# Fitting an antibody Fv to an FHA domain-containing protein

The site on this FHA domain-containing protein poses a problem of mixed chemistry. Its strands carry acidic and basic side chains alongside a phenylalanine and a methionine, while its loops offer serines, prolines, amides and a histidine. A binder has to cover the nonpolar patches while replacing the water it strips from polar groups.

Target sequence: MFFLCIYKGKERMIEVERRQIIIGRPSSSLGHPDLNLQPDKNVSRRHARIFLKDGCYWIEDLGSRLGVLVNGLRVKDPRRVTFGDRILIGRTEVRMVSTELQK

Starting Fv: VH: EVQLLESGGGLVRPGGSLRLSCAASEFTFRRYVMVWVRQAPGKGLEWVSAISGSGRIIYYADSVKSRFTISRDNSKNTLYLQMNSLRAEDTAVYYCARTSDNNQYRIGLWGRGTLVTVSS VL: QSVLTQPPSVSAAPGQKVAVSCSGSSSLIDDGFVSWYQQLPGTAPKLLIYDDSKRPSGIPDRFSGSKSGTSATLGITGLQTGDEADYYCGTWDWDTDSYVFGGGTRLTVL

The predicted pose of the binder on its target:
């Protein structure tokens, strides 16, 4: 799976091949998340996770300091997400990118 | 047991081309970011390029950009470096290396290297 | 451009201890994670330390890493003649999306 990450105007594409993806910022105590948003210091070390359930992707806030927004709405409980949804984590915008839309 | 084995080094004239290969074994190749690092004789290490597990995300050092092409064939567990428009300063031992997709700071597995000599 | 600076050489007697420094910008050192690589004469580099201070399996605890501010340090105690090698620090530069090595430090055990 590919993630488009936008922080302070810089776009970065990140590839992560996992069924459950921990999103966060690395630390010596908790190690490296699956999706590393390290340039953004507002991201919690274990901020959110994206996982596959019942053929759909879901996002869950893991008790982050700033929370998770999807299309401007705060995530309180795990909710469905799809390609192109605008996910805000810290000050970084994240979007899942479909592999079927090969560029 | 886990291994990286480079090949394809040799002598080439300035302006020439070479293709390096790196055979990987004893790990799930497609799940790792692969890296080329070079070392000119008597000099330090210089990172050259990295490629994501699928091969779709690629980075180059400025010194080689547009002249070198990194690629991989996951069905053959093989990493490649196509080197074009070679210059004398490209003379180095080229190491194949492996890093993880979530810890780019850690270059944990290294091959033995293959020597490329660019000389008239 | 981004630079990691190491002393060109260090030396000490067998059984003693030595420190190898690596300095750079805050974005490289303070905000990142530093790895250390050992290169024995005529061989490929080997990961010695990662994430500032962690040892891979098989690396003895007489090798240690630490970081303070914009300086990282590789410590080696109980020096052995087999420790004669070049030592490199390395990190990822988020500004350029590239990996940066220090210039290397030659350790001589006298």
């Amino acid at each position: 799976m590919f993630f488009l990450c936008i922080y302070k105007g810089k776009e970065r594409m990140i590839e992560v091949e996992r069924r459950q993806i921990i999103i966060g910022r690395p630390s010596s105590s908790l190690g490296h998340p699956d999706l590393n948003l390290q340039p953004d210091k507002n991201v919690s070390r274990r901020h959110a996770r994206i996982f596959l359930k019942d053929g759909c992707y879901w996002i869950e806030d893991l008790g982050s300091r700033l929370g998770v927004l999807v299309n401007g709405l705060r995530v309180k409980d795990p909710r469905r997400v799809t390609f192109g949804d605008r996910i805000l984590i810290g000050r970084t915008e994240v979007r899942m990118v479909s592999t079927e839309l090969q560029k | 047991e886990v291994q990286l084995l480079e090949s394809g080094g040799g002598l080439v004239r300035p302006g020439g081309s070479l293709r390096l290969s790196c055979a990987a074994s004893e790990f799930t190749f497609r799940r790792y970011v692969m890296v080329w690092v070079r070392q000119a004789p008597g000099k330090g290490l210089e990172w050259v390029s990295a490629i994501s597990g699928s091969g779709r995300i690629i980075y180059y050092a400025d010194s080689v950009k547009s002249r070198f092409t990194i690629s991989r064939d996951n069905s053959k567990n093989t990493l490649y470096l196509q080197m074009n428009s070679l210059r004398a300063e490209d003379t180095a031992v080229y190491y194949c290396a492996r890093t993880s997709d979530n810890n780019q700071y850690r270059i944990g597995l290294w091959g033995r290297g293959t020597l490329v000599t660019v000389s008239s | 451009q981004s630079v990691l600076t190491q002393p060109p050489s260090v030396s000490a007697a067998p059984g003693q201890k030595v420190a190898v420094s690596c300095s750079g910008s805050s974005s490289l050192i303070d905000d990142g994670f530093v790895s250390w690589y050992q290169q024995l004469p005529g061989t490929a580099p080997k990961l010695l330390i990662y994430d500032d201070s962690k040892r891979p399996s098989g690396i003895p605890d007489r090798f240690s890493g630490s970081k303070s501010g914009t300086s990282a340090t590789l410590g080696i105690t109980g020096l052995q003649t087999g420790d004669e090698a070049d030592y490199y620090c390395g990190t990822w530069d988020w500004d350029t999306d590239s990996y940066v090595f220090g210039g290397g430090t030659r350790l001589t055990v006298l």

Computation, rather than measurement, supplies every structure here and every verdict on whether a swap strengthens, weakens or maintains binding. Each mutant is made from and compared with the parent, the best design so far. Binder residues are marked heavy or light, and unmarked residues belong to the target. Numbering runs sequentially along each chain and follows no antibody scheme.

## 1. Light Gly32→Ser/Asp51→Asn

Once light Gly32→Ser/Asp51→Asn is introduced, the Fv is predicted to bind far more loosely. In the parent, light Asp51 hydrogen-bonds to and rests against His32, while light Gly32 grazes Gln38. The mutant has no reliable pose, and neither swap can be blamed alone.

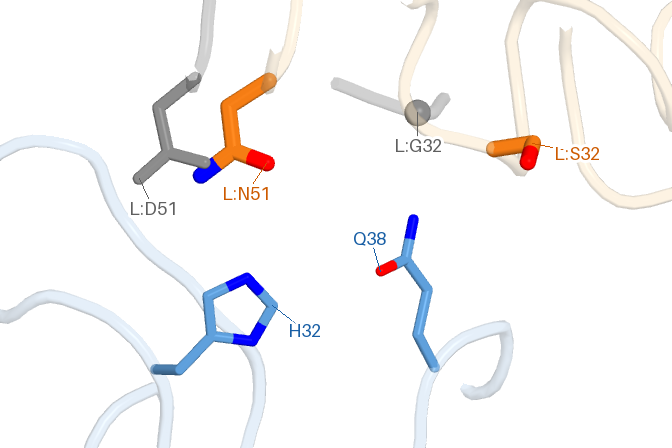
Light Gly32→Ser/Asp51→Asn beside His32 and Gln38, with old side chains gray, new ones orange and target residues blue. Only one of the repeated predictions is pictured each time, with dashes for its possible hydrogen bonds; a bond that most other predictions lack is treated as absent in the text.

## 2. Heavy Asn103→Thr

Computationally, the Fv carrying heavy Asn103→Thr binds much less favorably than the parent. The asparagine, in CDR-H3, lies against His32 and hydrogen-bonds to it. Shorter, branched threonine may miss that geometry, though the mutant cannot be placed with confidence.

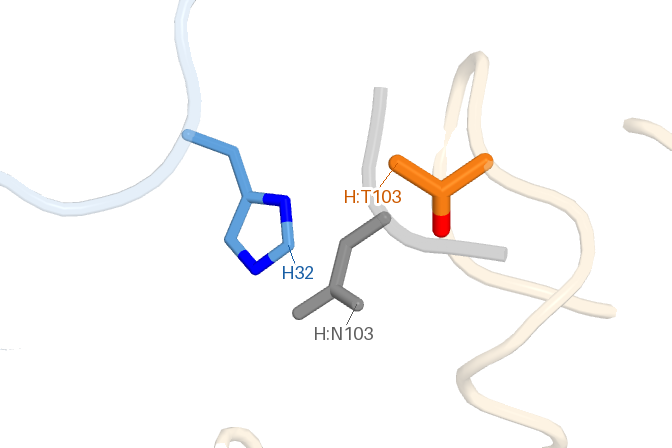
Heavy Asn103→Thr beside His32.

## 3. Light Gly32→Glu

With light Gly32→Glu, the modelled association seems to deteriorate sharply. The glycine only brushes Gln38, and no dependable pose emerges for its replacement. Glutamate may be too long for this part of CDR-L1.

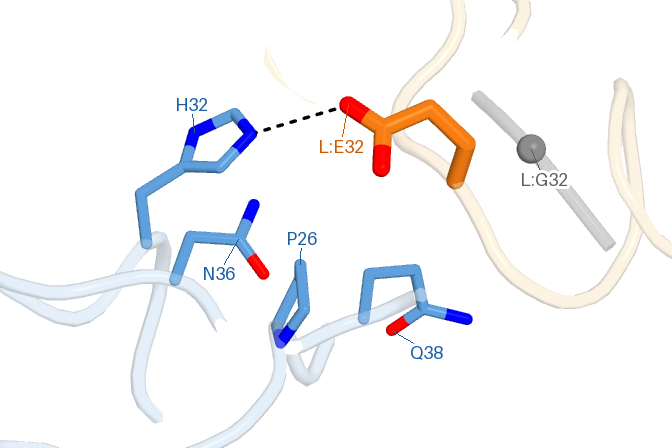
Light Gly32→Glu with Pro26, His32, Asn36 and Gln38.

## 4. Heavy Asn103→Phe

Once heavy Asn103→Phe is in place, predicted binding is far weaker. The ring finds no lasting contact, and neighboring heavy Asn102 loses its hydrogen bonds to His32 and Pro33. A new bond from heavy Tyr105 to His32 apparently cannot compensate. Asparagine may help arrange this loop.

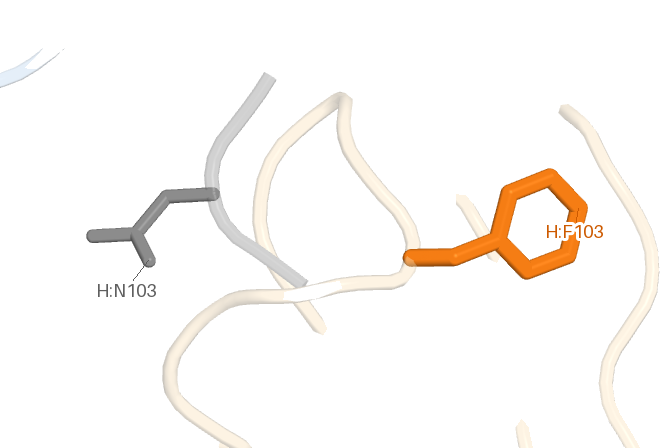
Heavy Asn103→Phe, with the old binder laid onto the new pose and no target residue near enough to draw.

## 5. Light Phe33→Leu

The Fv carrying light Phe33→Leu is computed to bind more favorably and becomes the parent. Leucine keeps the ring's contacts with Pro26, Ser27 and His32 and adds Gly31. Hydrogen bonds appear from light Asp52 to Ser28, light Lys54 to the Ser29 backbone, and heavy Tyr105 to Asn36.

The smaller side chain probably lets the target loop settle closer. In exchange, heavy Ile57 leaves Ile14 and Glu15, and heavy Asp101 loses its salt bridge with Arg18.

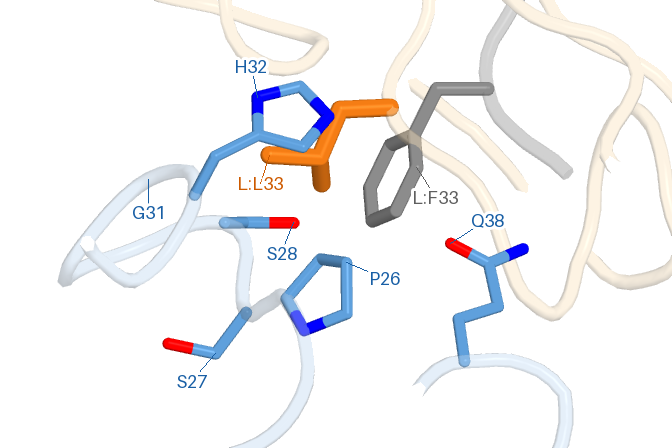
Light Phe33→Leu with Pro26, Ser27, Ser28, Gly31, His32 and Gln38.

## 6. Light Asp52→Asn/Asp97→Glu

With light Asp52→Asn/Asp97→Glu, the predicted association deteriorates greatly. Light Asn52 still bonds to Ser28, but light Glu97 gives up the salt bridge with Arg12, and light Lys54 releases Ser29. Conserving a charge need not conserve its pairing, although either swap could cause the decline.

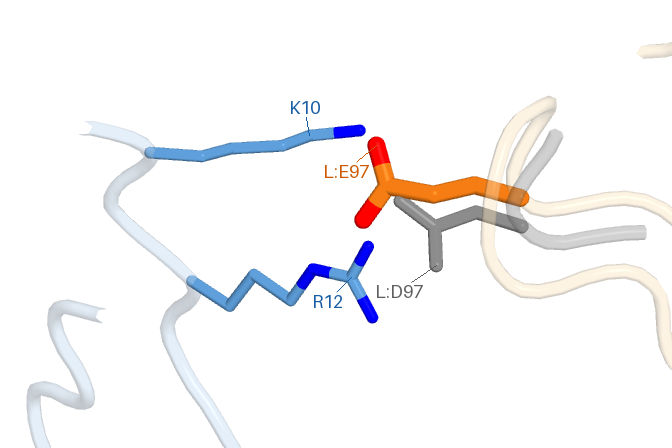
Light Asp97→Glu beside Lys10 and Arg12.

## 7. Heavy Ser54→Lys/light Asp31→Ile

Once heavy Ser54→Lys/light Asp31→Ile is made, the Fv is expected to bind much more loosely. The lysine trades hydrogen bonds to Glu15 for a salt bridge with Glu17. The isoleucine merely leans on Gln38 and Lys41, where aspartate makes a backbone hydrogen bond and a salt bridge, respectively. The new contacts seem poor compensation.

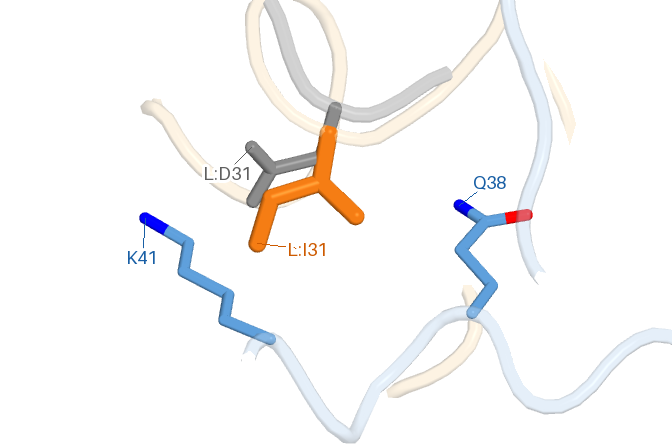
Light Asp31→Ile beside Gln38 and Lys41.

## 8. Heavy Ile57→Trp

Computationally, heavy Ile57→Trp compares very unfavorably with the parent. Isoleucine covers the nonpolar patch formed by Phe2 and Met13. An indole may be too bulky there, but there is no trustworthy pose to confirm it.

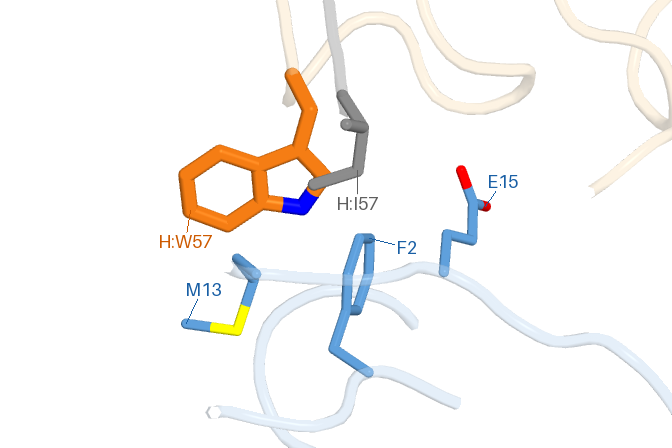
Heavy Ile57→Trp with Phe2, Met13 and Glu15.

## 9. Heavy Arg30→Lys/Ser54→His

With heavy Arg30→Lys/Ser54→His, modelled binding seems to weaken. Heavy position 30 has little contact either way, while the histidine touches Glu15 without the serine's hydrogen bonds. Their loss is the likelier cause, echoing mutant 7.

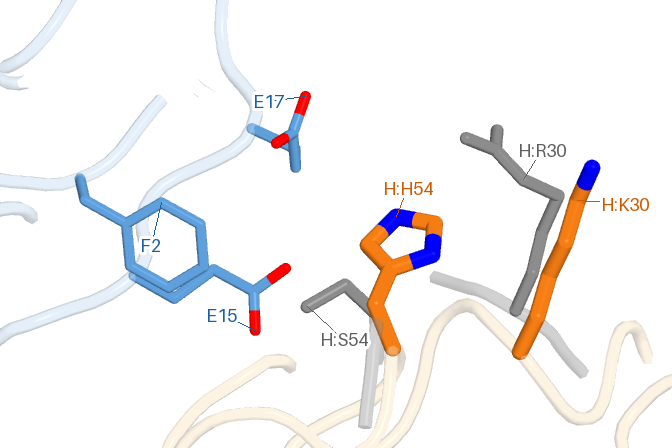
Heavy Arg30→Lys/Ser54→His with Phe2, Glu15 and Glu17.

## 10. Heavy Arg106→Leu/light Leu33→Tyr

Once heavy Arg106→Leu/light Leu33→Tyr is introduced, predicted binding falls steeply. Tyrosine hydrogen-bonds to the Pro26 backbone but leaves Ser27 and Gly31. Despite gains elsewhere, the bonds to Ser28, Ser29 and Asn36 acquired in mutant 5 vanish, suggesting that a ring holds this loop away. Heavy position 106 has no stable target contact with either residue, but could contribute indirectly.

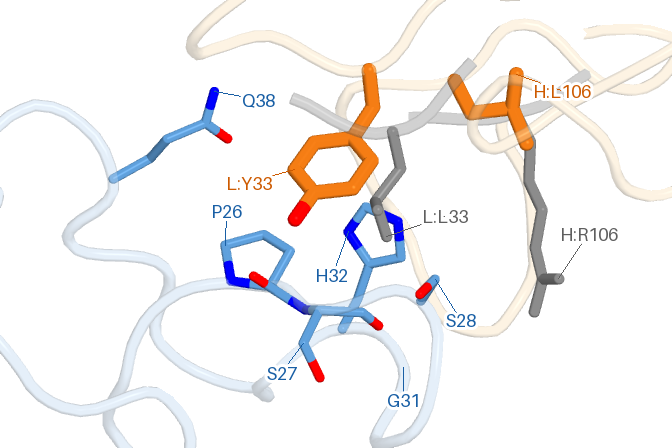
Heavy Arg106→Leu/light Leu33→Tyr with Pro26, Ser27, Ser28, Gly31, His32 and Gln38.

## 11. Heavy Arg56→Lys/light Asp31→Pro

The Fv carrying heavy Arg56→Lys/light Asp31→Pro is computed to bind better, and both swaps are kept. Lysine stays against Phe2 without arginine's bond to the Thr99 backbone. Proline rests on Gln38, giving up the backbone hydrogen bond there and the Lys41 salt bridge. These contacts do not explain the gain; proline may stiffen CDR-L1 in a useful shape.

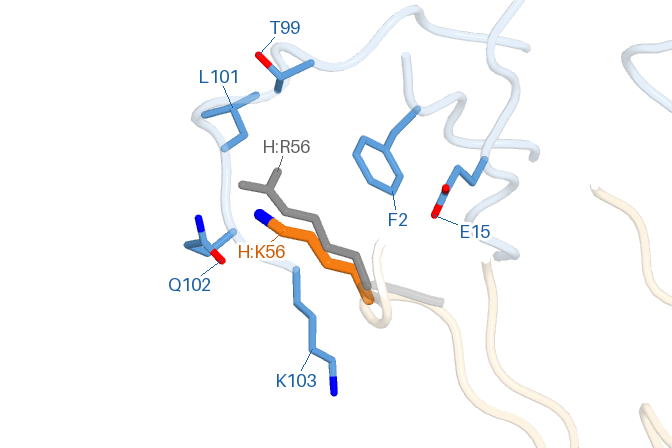
Heavy Arg56→Lys with Phe2, Glu15, Thr99, Leu101, Gln102 and Lys103.

## 12. Heavy Gly53→Gln/light Gly32→Asp

With heavy Gly53→Gln/light Gly32→Asp, the predicted association improves, giving a new parent. Both glycines scarcely reach the target, whereas the glutamine lies against Glu17 and the aspartate hydrogen-bonds to His32 and Asn36. Light Asp30 gains a salt bridge with Lys41 and a hydrogen bond to Gln38, while light Trp94 loses its own bond to Gln38.

Aspartate may fit where the longer glutamate of mutant 3 does not, but the different parent and the accompanying swap blur that comparison.

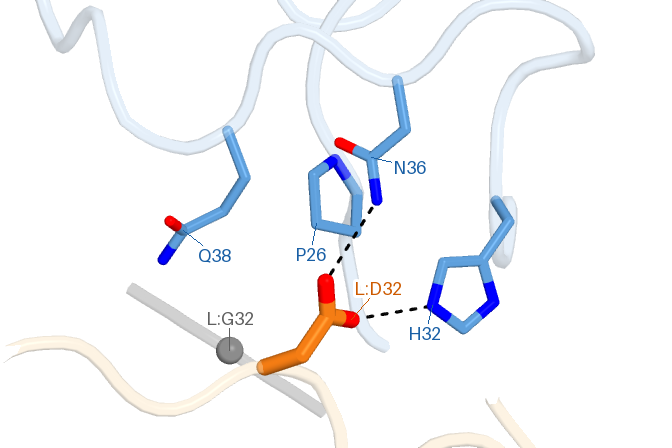
Light Gly32→Asp with Pro26, His32, Asn36 and Gln38.

## 13. Heavy Ser52→Arg/light Asp52→Leu

Once heavy Ser52→Arg/light Asp52→Leu is made, the Fv is predicted to bind far more loosely, and its pose is uncertain. In the parent, the serine hydrogen-bonds to Glu15 and the aspartate to Ser28. Arginine may crowd Glu15 despite its complementary charge, and leucine's side chain cannot hydrogen-bond.

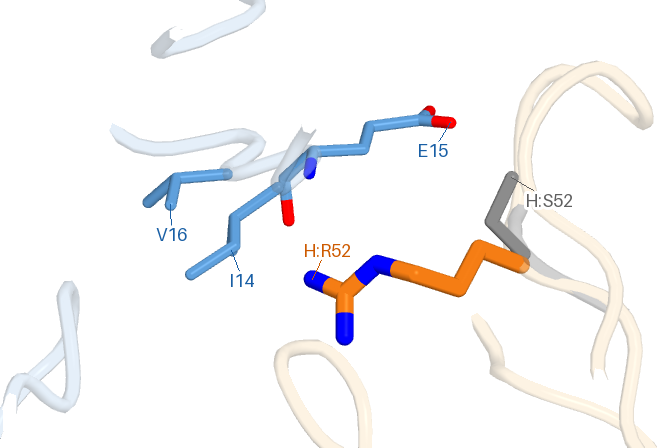
Heavy Ser52→Arg, laid onto the parent's pose, with Ile14, Glu15 and Val16.

## 14. Heavy Ser52→Asp/light Asp95→Asn

Computationally, the Fv carrying heavy Ser52→Asp/light Asp95→Asn binds much worse than the parent. Light Asp95 only skims Lys10, so suspicion falls on the new carboxylate repelling Glu15. No reliable pose is available to check this.

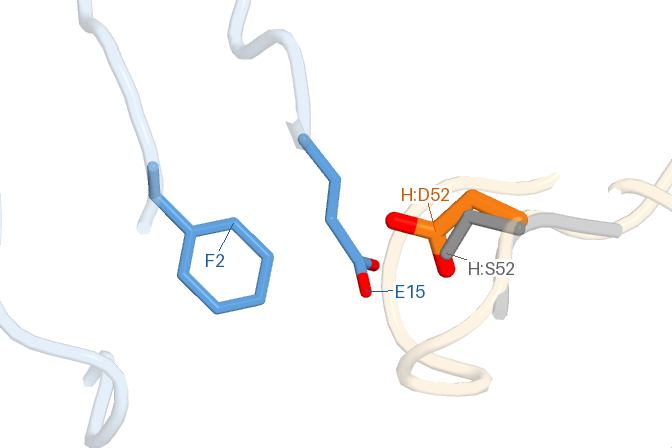
Heavy Ser52→Asp, laid onto the parent's pose, with Phe2 and Glu15.

## 15. Light Pro31→Lys/Leu33→Val

With light Pro31→Lys/Leu33→Val, the modelled association seems to deteriorate. Lysine preserves the backbone bond to Gln38 that proline makes in this parent. Valine keeps Ser27 but loses Pro26, Gly31 and His32, so it is probably too short. Light Asp30 also lets go of Gln38 and Lys41, and light Asp32 of Asn36, which either swap could cause.

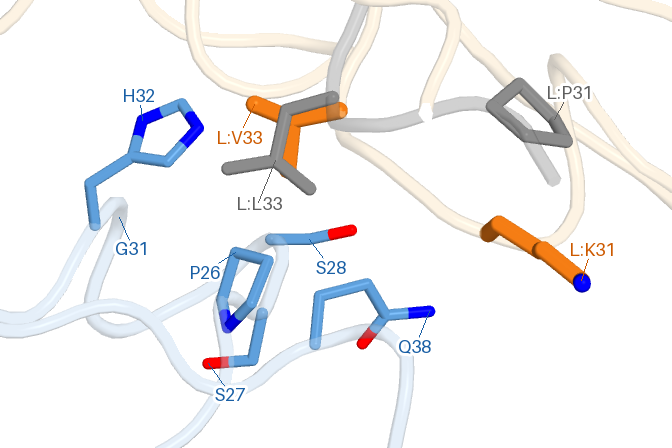
Light Pro31→Lys/Leu33→Val with Pro26, Ser27, Ser28, Gly31, His32 and Gln38.

## 16. Heavy Gln53→Arg/Asp101→Gln

Once heavy Gln53→Arg/Asp101→Gln is in place, the Fv is expected to bind about as before, and the parent stays. Arginine adds a hydrogen bond to the Glu17 backbone, while heavy Gln101 forfeits the Arg18 salt bridge, which this parent has regained. The effects may cancel, or both may be small.

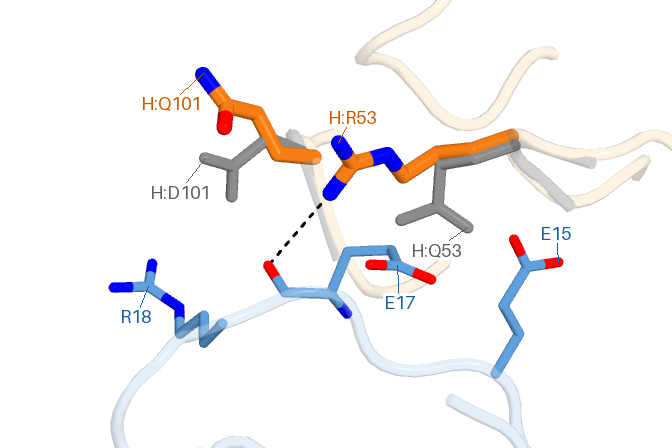
Heavy Gln53→Arg/Asp101→Gln with Glu15, Glu17 and Arg18.

## 17. Heavy Asn102→Ser

Computationally, the Fv carrying heavy Asn102→Ser binds comparably to the parent, which is retained. Asparagine lies against Arg18 and hydrogen-bonds to Asp34, whereas serine hardly reaches Arg18. Those contacts apparently add little.

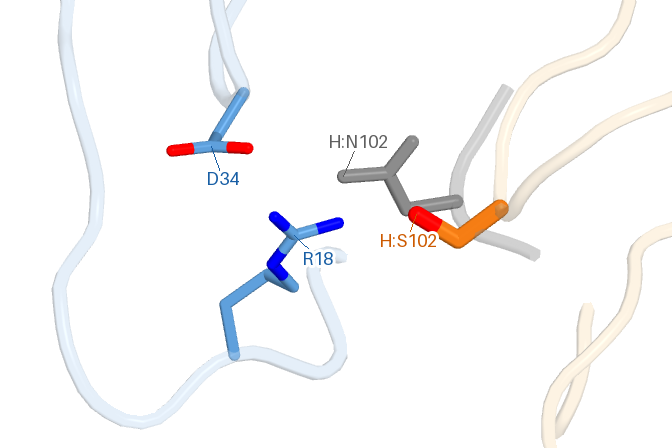
Heavy Asn102→Ser beside Arg18 and Asp34.

## The resulting design

Mutant 12 is the overall best and is predicted to bind far better than the starting Fv. It carries heavy Gly53→Gln/Arg56→Lys and light Asp31→Pro/Gly32→Asp/Phe33→Leu, and its interface is modelled with confidence.

Final Fv: VH: EVQLLESGGGLVRPGGSLRLSCAASEFTFRRYVMVWVRQAPGKGLEWVSAISQSGKIIYYADSVKSRFTISRDNSKNTLYLQMNSLRAEDTAVYYCARTSDNNQYRIGLWGRGTLVTVSS VL: QSVLTQPPSVSAAPGQKVAVSCSGSSSLIDPDLVSWYQQLPGTAPKLLIYDDSKRPSGIPDRFSGSKSGTSATLGITGLQTGDEADYYCGTWDWDTDSYVFGGGTRLTVL

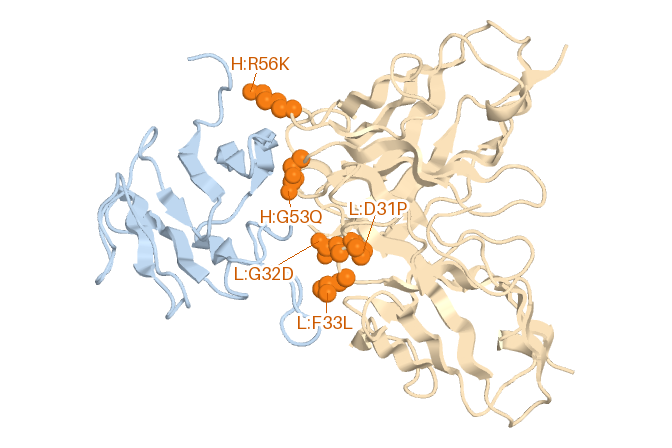
The final complex, with the target pale blue, the binder pale orange and side chains that differ from the start as orange spheres.

## What this target wants

Along the loop from Pro26 to His32, the predictions favor a medium-sized aliphatic residue at light 33, where leucine is the only improvement isolated by a single swap. Light Asp52 and Lys54 hydrogen-bond to the same loop. Nearby, light Asp30, Pro31 and Asp32 together engage His32, Asn36, Gln38 and Lys41, although the swaps at light 31 and 32 each share credit with a heavy-chain partner.

On the strands, the models favor small hydroxyl side chains at heavy 52 and 54 for Glu15, and moderate nonpolar bulk at heavy 57 for Phe2 and Met13. Light Asp97 pairs with Lys10 and Arg12, while light Trp94, never swapped, spans Arg12, Asn36, Gln38 and Pro39. Contacts around Arg18 appear more forgiving.

The single swaps argue against tryptophan at heavy 57, glutamate at light 32, and threonine or phenylalanine in place of heavy Asn103. With less certainty, the paired swaps argue against large or charged replacements for the serines facing Glu15, a longer acid at light 97, and tyrosine or valine at light 33. Across this site, the predictions favor side chains of suitable length as well as suitable charge.